Reading a binder interface on a DUF3718 protein

The target is a DUF3718 domain-containing protein from Gammaproteobacteria, and the sequence shown may be only one domain of it. DUF stands for "domain of unknown function". The binder is a minibinder of 63 residues.

Target sequence: MNIPKNRAARNLLLVAATCSLLMACNSSTQDEQLAWINDWDSFARYEQKMEMLNNCFKQANVRSMSEEMSAKQQRTFNSCELNSIVEIAEDEGIYLDAELLQANIIQL

Starting design: DPKEKARALAKEFLEGLRYYEKSAGPPLSYAPFKKYMIKLIKKAVPGVSEEEIEEIFNEVENE

Computed backbone of the complex, before any changes:
Amino acid sequence: MNIPKNRAARNLLLVAATCSLLMACNSSTQDEQLAWINDWDSFARYEQKMEMLNNCFKQANVRSMSEEMSAKQQRTFNSCELNSIVEIAEDEGIYLDAELLQANIIQL
Amino acid sequence: DPKEKARALAKEFLEGLRYYEKSAGPPLSYAPFKKYMIKLIKKAVPGVSEEEIEEIFNEVENE
């Protein structure tokens, strides 16, 4: 365990290790992404979707009315929906490209 | 049979929604969820129109 005493050499070592880990961790093929998106658009996850959609309705300040969302509410809801889906996929090890997701996902 | 598959999915969704209501309370708005589920069923069951799926939901809701 010979850690360099030189501060500059030690800092270079730490930066190199960090960059390598970040580059290695954040990649999914287009086929992997599409398979995940199609599974999300299926009924396999309906309870998880219901919970997510209710949370996004709360974030967009939609209060159980049958009225249409305003343009602002719709934008807030759509952003919450997409961000939540990306976060769930990342927790499962799938890194979604935003343009691919938006082109293929079924949104409310 | 596409219509029977769509009906099974609609029943499954409504059963899940009723279960969710018992544990978490009624959803904030049912109508947007119904529209969303119609889109999902249309993608899952080619050959059934949105109008047909909506009619199926209306029938299942009254069961």

The site combines a helical stretch of the target, running from about Asn38 to Lys58, with nearby loops around Ser42 and Phe43, Val62 to Met69, and Ile106 to Leu108. It is mixed in character: Phe43, Met50, Leu53, Phe57 and Ile106 offer greasy surface, while Asp41, Lys49 and Glu67 carry charge. The starting binder meets it with two helices and the loop between them. In helix 2, Phe33 packs on target Met50, Leu53 and Phe57, Leu40 on Asp41, Phe43 and Ile106, and Lys43 forms a salt bridge with Asp41. In helix 1, Leu9 rests on Phe43 and Tyr20 hydrogen-bonds to Asn54.

Every structure and every binding effect described here is computed, not measured. Each variant is compared with the incumbent, the best design so far, and replaces it only if it is predicted to be better. The starting design is the first incumbent.

What should happen when two neighboring loop residues change together, as L28Q + S29P? The binder's Leu28 only grazes target Asn54 and Met65, while the Ser29 side chain hydrogen-bonds to the backbone of Met65. Predicted affinity is essentially unchanged, and the incumbent stays. The model finds no reliable placement for this variant, so its new contacts cannot be read and the result has no clear structural explanation.

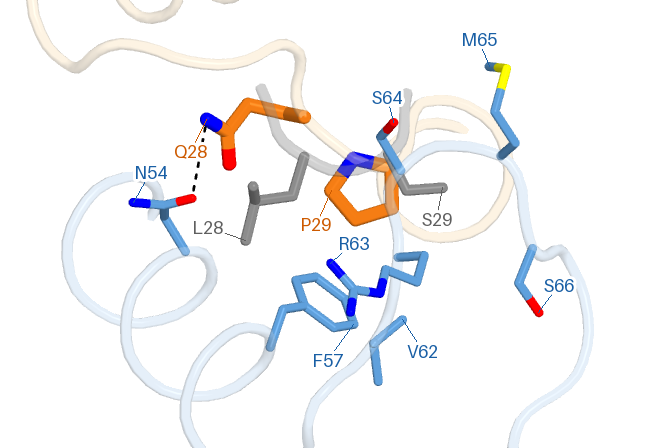
Old side chains in gray, new ones in orange and target residues in blue show S29P and L28Q near target Asn54, Phe57, Val62 and Met65. The close-ups each come from a single predicted structure, whose polar contacts are dashed; the description keeps to bonds found in a majority of the models.

How does helix 2 respond to Y36L + L40E? Tyr36 packs on target Lys49, Leu53, Ile106, Gln107 and Leu108, and Leu40 on Asp41, Phe43 and Ile106. The variant is expected to be a weaker binder, so the incumbent stays. No dependable pose emerges. One plausible reason is that Glu40 brings negative charge close to Asp41, though Y36L may contribute just as much.

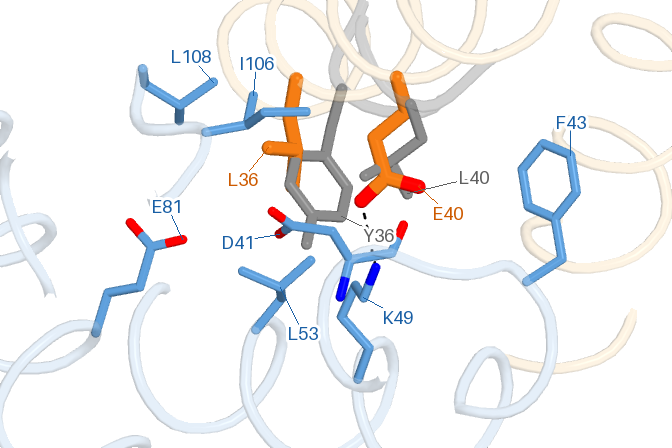
Y36L and L40E are shown with target Asp41, Phe43, Lys49, Leu53, Ile106 and Leu108.

Would a broader set, L9K + S29V + P32L + L40I, shift the balance? Leu9 packs on target Phe43, Ser29 hydrogen-bonds to the Met65 backbone, Pro32 only brushes Leu108, and Leu40 covers Asp41, Phe43 and Ile106. The variant scores level with the incumbent, which stays. Lys9 still rests on Phe43, Val29 packs on Phe57 and Met65, Leu32 reaches Phe57, and Ile40 keeps Phe43 and Ile106, while Tyr36 loses Gln107. The swap at position 40 exchanges one greasy side chain for another of equal size, which probably helps preserve that patch.

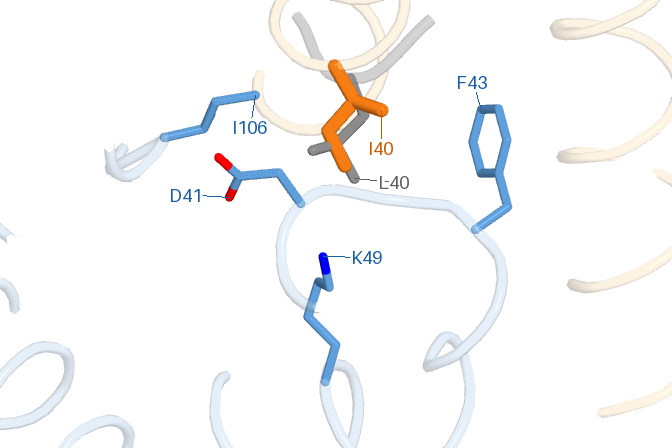
L40I is shown beside target Asp41, Phe43, Lys49 and Ile106.

What if L9K is paired with F33D instead? Leu9 packs on target Phe43, and Phe33 on Met50, Leu53 and Phe57. Predicted affinity falls, and the incumbent stays. No trustworthy pose is available. Since Lys9 also appeared in the previous, neutral combination, Asp33 is the likelier problem: a charged side chain is a poor match for such a greasy surface.

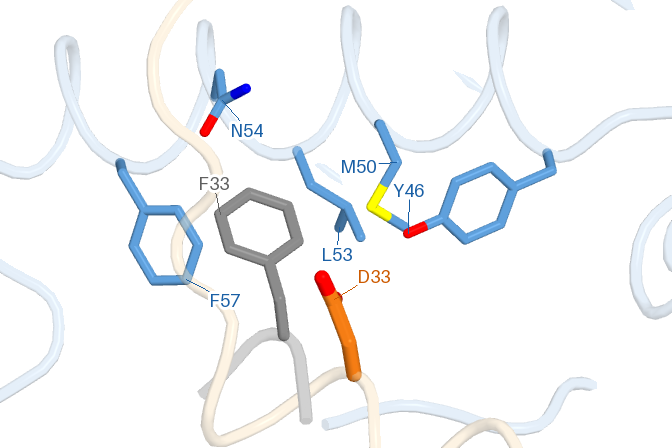
F33D is shown with target Tyr46, Met50, Leu53, Asn54 and Phe57.

S29P returns, now in the company of K39R. What would you predict? Ser29 hydrogen-bonds to the Met65 backbone, while Lys39 packs on target Ile106 and its side chain hydrogen-bonds to the Gln107 backbone. Predicted affinity rises sharply, and this variant becomes the incumbent. Pro29 packs on Phe57 and Val62, and Arg39 keeps both of the old Lys39 contacts. Leu28 gains Asn54, Pro32 gains Met69 and Lys35 gains Leu108, while Tyr36 loses Gln107. Nonpolar Pro29 probably suits Phe57 and Val62, but the same mutation brought no gain alongside L28Q, so its partners seem to matter.

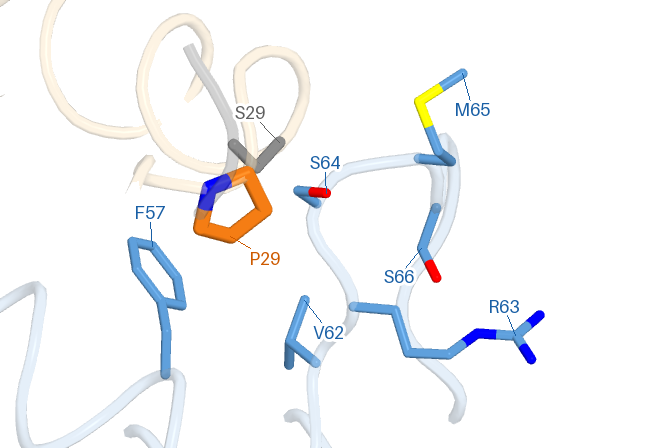
S29P is shown near target Phe57, Val62, Arg63, Ser64, Met65 and Ser66.

Next to helix 1: what does G16K + L17F do? Gly16 only skims target Tyr46 and Met50, and Leu17 packs on Met50. This variant is predicted to boost binding, and both mutations are carried forward in the new incumbent. Lys16 now packs on Tyr46, and Phe17 keeps Met50. Phe33 gains Asn54, Tyr36 gains Lys49 and Arg39 gains Leu108, while Leu28 loses Asn54 and Pro32 loses Met69. Size is the likely theme, since glycine has no side chain with which to cover Tyr46.

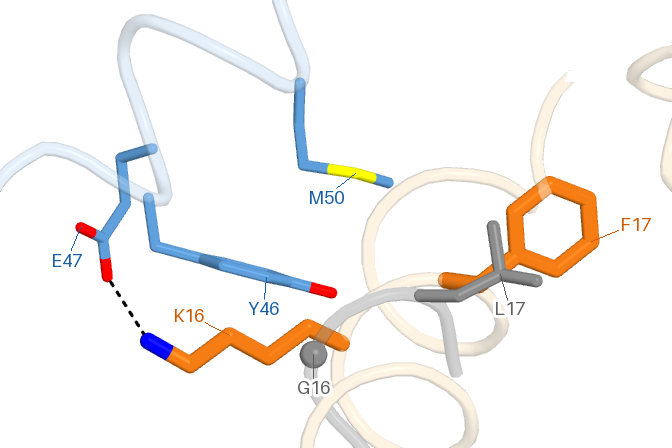
L17F and G16K are shown against target Tyr46, Glu47 and Met50.

Can two greasy contacts become polar, as in F13Q + L40Q? Phe13 packs on target Tyr46, and Leu40 now covers Asp41, Phe43, Lys49 and Ile106. The variant is expected to be a far weaker binder, and the incumbent stays. The model offers no reliable pose. Glutamine's polarity may suit Phe43 and Ile106 poorly, but this pair cannot show which mutation matters more.

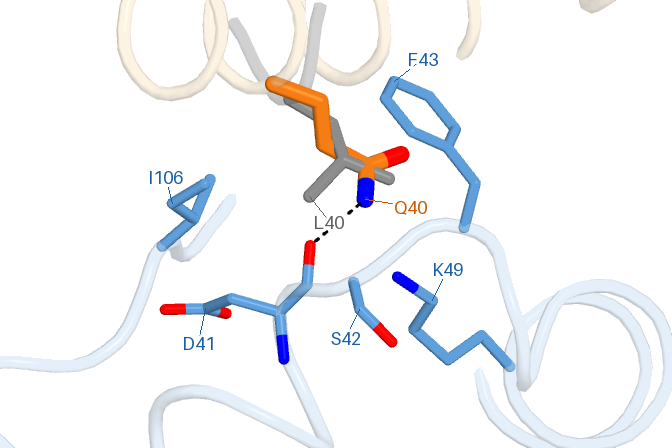
L40Q is shown with target Asp41, Ser42, Phe43, Lys49 and Ile106.

What about L9A + E12V + L40A? Leu9 packs on target Phe43, Glu12 barely meets Tyr46, and Leu40 covers Asp41, Phe43, Lys49 and Ile106. This variant scores below the incumbent, which stays. Ala9 keeps Phe43 and Val12 packs on Tyr46, but Ala40 only grazes Ile106. Elsewhere, Leu28 gains Asn54, Pro32 gains Met69 and Tyr36 gains Glu81, while Phe17 loses Met50, Pro29 loses Ser64 and Phe33 loses Asn54. Alanine is probably too small to fill the space left by Leu40.

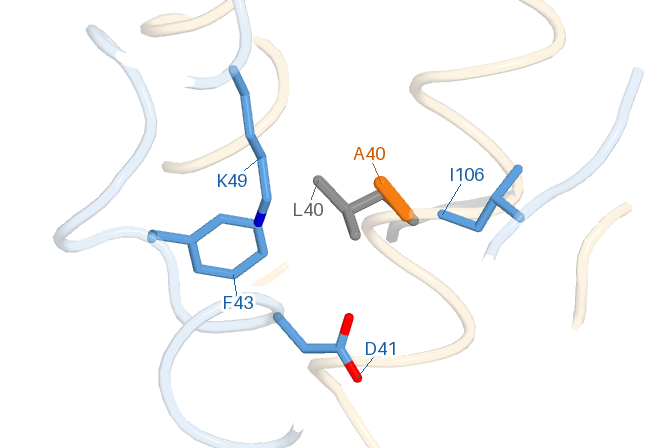
L40A is shown with target Asp41, Phe43, Lys49 and Ile106.

Consider K16P + Y20F + P32M, which touches both helices. Lys16 packs on target Tyr46, Tyr20 on Met50, and Pro32 on Phe57. Predicted affinity drops steeply, leaving the incumbent in place. No pose can be trusted, and with three mutations at once the contacts do not reveal which one is responsible.

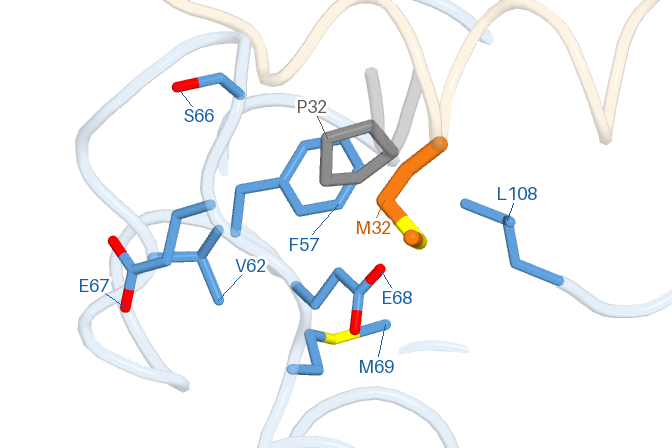
P32M is shown near target Phe57, Val62, Glu67, Glu68, Met69 and Leu108.

How does L40Q fare beside K5L? Lys5 has no steady contact with the target, whereas Leu40 packs on Asp41, Phe43, Lys49 and Ile106. The variant is predicted to diminish binding severely, and the incumbent stays. This time the pose can be read: Gln40 hydrogen-bonds through its side chain to the Asp41 backbone and still packs on Phe43, but loses Lys49 and Ile106. Tyr20 gains Glu51 and Pro29 loses Ser64. Leu5 also lacks steady contact, so suspicion falls on Gln40, whose new hydrogen bond apparently does not repay the lost greasy packing.

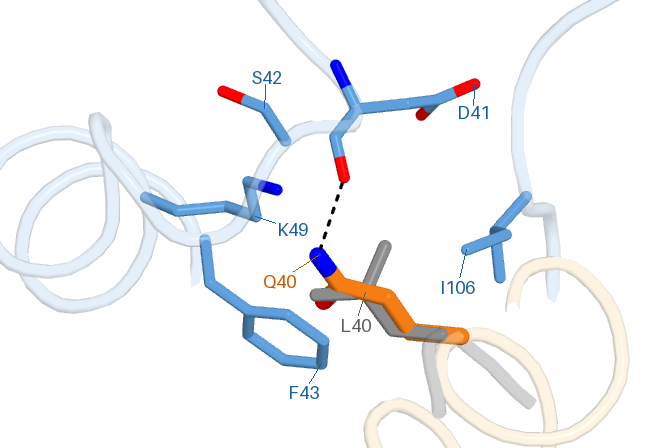
L40Q is shown with target Asp41, Ser42, Phe43, Lys49 and Ile106.

Now P32L + R39K: gain, loss or neither? Pro32 packs on target Phe57, while Arg39 packs on Ile106 and Leu108 and hydrogen-bonds to the Gln107 backbone. Predicted affinity barely moves, and the incumbent stays. Leu32 reaches Phe57, Glu67 and Glu68, and Lys39 packs on Ile106 and Gln107 without the hydrogen bond. Lys35 trades Leu108 for a hydrogen bond to the Glu67 backbone, Lys43 gains one to Asn38, and Tyr36 loses one to Glu81. These gains and losses may roughly cancel.

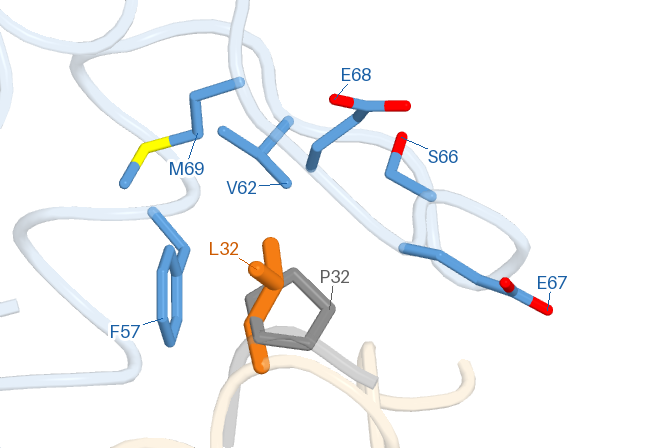
P32L is shown with target Phe57, Val62, Ser66, Glu67, Glu68 and Met69.

What follows from K16A + K43W? Lys16 packs on target Tyr46. Lys43 packs on Asp41 and Ile106, forms a salt bridge with Asp41 and hydrogen-bonds to the Asn104 backbone. The variant is expected to be a much weaker binder, so the incumbent stays. It has no confident placement. Trp43 carries no positive charge to pair with Asp41, a plausible cause, although K16A may also play a part.

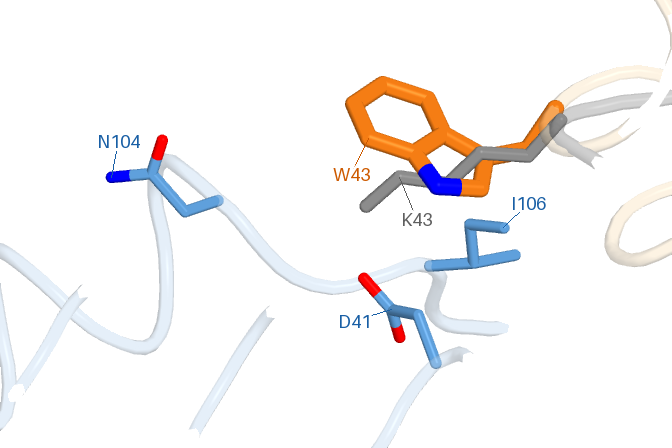
K43W is shown with target Asp41, Asn104 and Ile106.

Suppose F13L + P29A + L40E are combined. Phe13 packs on target Tyr46, Pro29 on Phe57, Val62 and Ser64, and Leu40 on Asp41, Phe43, Lys49 and Ile106. Predicted affinity is far lower, and the incumbent stays. The pose is again unreliable. As in the earlier variant with Glu40, negative charge near Asp41 is a reasonable suspect, but not an isolated one.

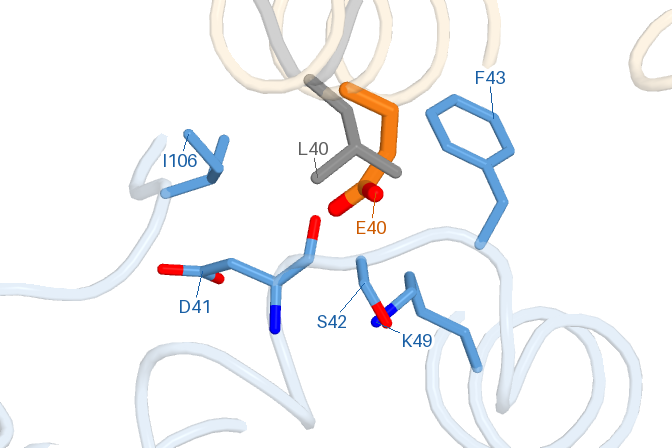
L40E, laid onto the earlier design's pose, is shown with target Asp41, Ser42, Phe43, Lys49 and Ile106.

Could more aromatic surface help, through P29Y + F33W + K35W + Y36I? Pro29 packs on target Phe57, Val62 and Ser64; Phe33 on Met50, Leu53, Asn54 and Phe57; and Lys35 on Leu108. Tyr36 packs on Lys49, Leu53, Phe77, Ile106 and Leu108 and hydrogen-bonds to Glu81. The variant scores far below the incumbent, which stays. Tyr29 packs on Phe57 and Met65, Trp33 keeps only Met50, Trp35 finds no steady contact, and Ile36 keeps only Leu53 and Leu108. Leu28 gains Asn54 and Lys43 gains hydrogen bonds to Asn38, but Ala31 loses Glu67, and Arg39 loses Leu108 and its hydrogen bond to Gln107. The overall loss of contact probably outweighs the gains.

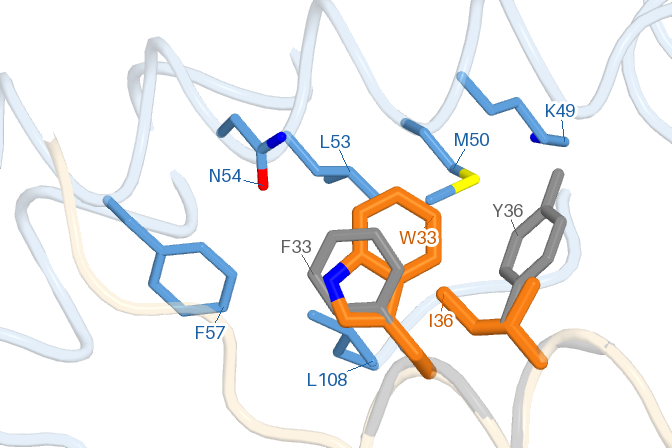
Y36I and F33W, with the old binder laid onto the new pose, are shown near target Lys49, Met50, Leu53, Asn54, Phe57 and Leu108.

What does K16N + A31M + Y36F + K43M predict? Lys16 packs on target Tyr46 and Ala31 on Glu67. Tyr36 has the broad contacts just described, including its hydrogen bond to Glu81, and Lys43 has its salt bridge with Asp41. Binding is predicted to weaken greatly, and the incumbent stays. No pose is dependable. Met43, like Trp43 before it, cannot offer a charge to Asp41, which may be part of the reason.

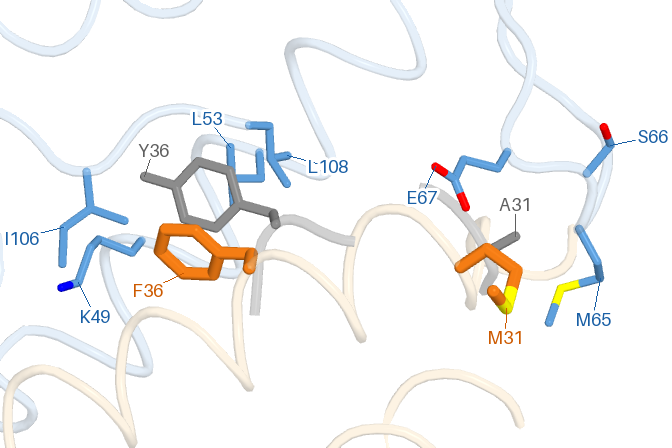
Y36F and A31M are shown with target Lys49, Leu53, Met65, Glu67, Ile106 and Leu108.

And F13V + P29Y + F33Y? Phe13 packs on target Tyr46, Pro29 on Phe57, Val62 and Ser64, and Phe33 on Met50, Leu53, Asn54 and Phe57. Predicted affinity falls a long way; the incumbent stays. Without a reliable pose, the cause remains open among the three mutations.

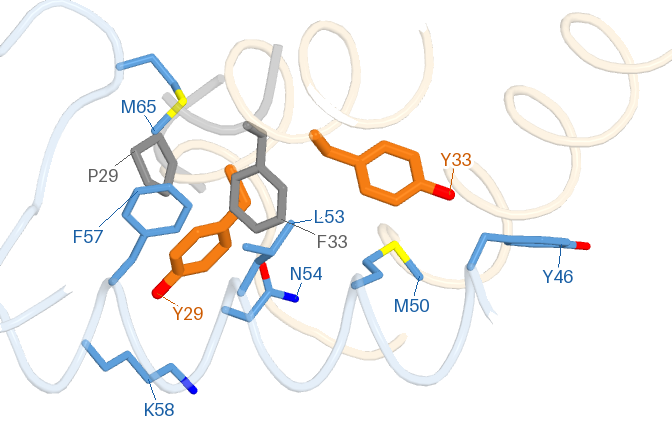
P29Y and F33Y are shown near target Tyr46, Met50, Leu53, Asn54, Phe57 and Met65.

Try K16G + F17L + A24G + F33Q. Lys16 packs on target Tyr46, Phe17 on Met50, and Phe33 on Met50, Leu53, Asn54 and Phe57, while Ala24 has no steady contact. This is expected to be a far weaker binder, and the incumbent stays. The pose is uncertain. Polar Gln33 may fit poorly among Met50, Leu53 and Phe57, but the other mutations could matter too.

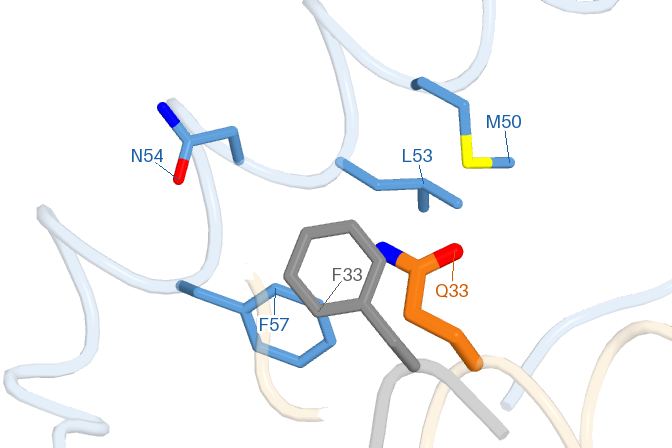
F33Q is shown with target Met50, Leu53, Asn54 and Phe57.

What becomes of F13Q + A31K + M37Q + R39K? Phe13 packs on target Tyr46, Ala31 on Glu67, and Met37 on Phe43 and Tyr46. Arg39 packs on Ile106 and Leu108 and hydrogen-bonds to the Gln107 backbone. Predicted affinity rises, and all four mutations enter the new incumbent. The binder shifts on the target. Gln13 packs on Phe43, Lys31 and Gln37 make only glancing contacts, and Lys39 keeps Ile106 and the hydrogen bond. Tyr20 trades Met50 for Tyr46 and a hydrogen bond to Glu47, and Pro27 gains Met50, while Phe17 loses Met50 and Pro29 loses Phe57. These exchanges do not clearly explain the gain.

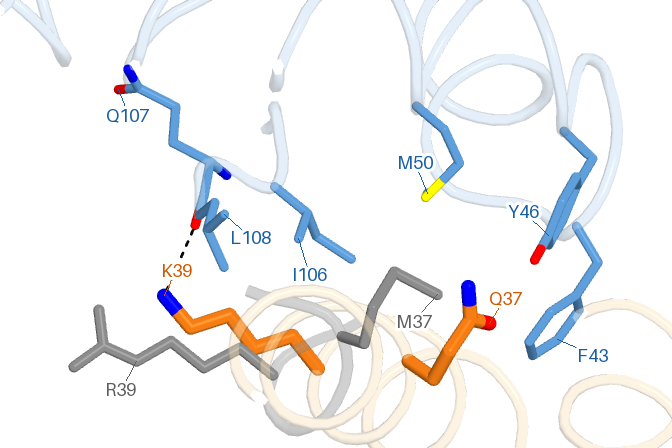
R39K and M37Q are shown with target Phe43, Tyr46, Met50, Ile106, Gln107 and Leu108.

How would P26E + P32L + F33I change this shifted interface? Pro26 has no steady contact, Pro32 packs on target Phe57 and Met65, and Phe33 now packs on Tyr46. The variant is expected to be a stronger binder and becomes the incumbent, with all three mutations kept. Glu26 hydrogen-bonds to Asn54 and forms a salt bridge with Lys58, Leu32 packs on Phe57, Glu67 and Glu68, and Ile33 on Met50 and Phe57. Phe17 and Tyr20 regain Met50, and Pro27 gains Ser64. In exchange, Tyr20 loses its hydrogen bond to Glu47, and Pro27 and Leu28 lose Met50. The opposite charges of Glu26 and Lys58 probably help, though the three mutations are not separated.

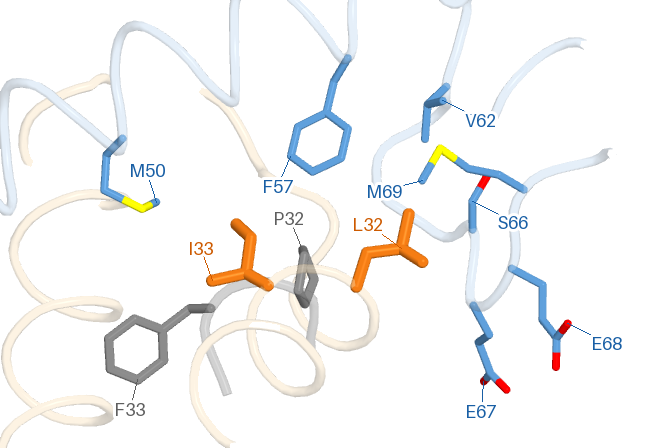
P32L and F33I are shown near target Met50, Phe57, Val62, Glu67, Glu68 and Met69.

This last variant is the best design overall, predicted to bind far more strongly than the starting design, with a confidently modelled interface. It differs from the start by F13Q + G16K + L17F + P26E + S29P + A31K + P32L + F33I + M37Q; position 39 has returned to lysine.

Best design: DPKEKARALAKEQLEKFRYYEKSAGEPLPYKLIKKYQIKLIKKAVPGVSEEEIEEIFNEVENE

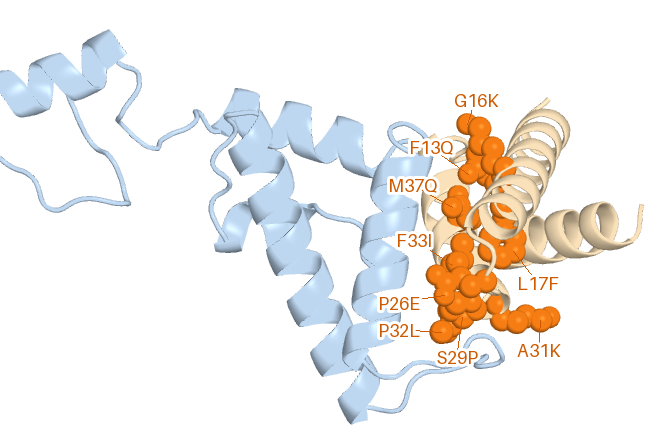
The whole final complex has the target in pale blue, the binder in pale orange, and the side chains that differ from the start as orange spheres.

So what does this target want from a binder? The predictions favor a greasy side chain at position 40, where leucine sits against Asp41, Phe43 and Ile106. Isoleucine holds level in one combination, while every variant with Glu, Gln or Ala there is predicted to be weaker. Position 43 favors lysine, whose positive charge answers Asp41; both uncharged replacements appear in much weaker variants. Position 36 favors tyrosine, which spans Lys49, Leu53 and the Ile106 to Leu108 loop. Leu, Ile and Phe there all accompany losses, though never alone.

Position 33 favors a nonpolar residue against Met50 and Phe57. Phe and Ile both serve, while Asp and Gln look like poor matches; Trp and Tyr also appear only in weaker variants. In the loop, Pro29 suits Phe57 and Val62, and Glu26 can pair with Lys58. Leu32 is neutral or better in its combinations, and position 39 accepts Lys or Arg near Ile106 and Gln107. On helix 1, Lys16, Phe17 and Tyr20 cover Tyr46 and Met50.

Some doubts remain. Gln13 appears in both a much weaker variant and a stronger one, and Lys9 in both a neutral and a weaker one, so their effects seem to depend on context. The broad advice is to keep greasy side chains on the greasy patches, place charge opposite its partner, and avoid negative charge beside Asp41. Because most mutations came in groups, these are preferences to test, not rules.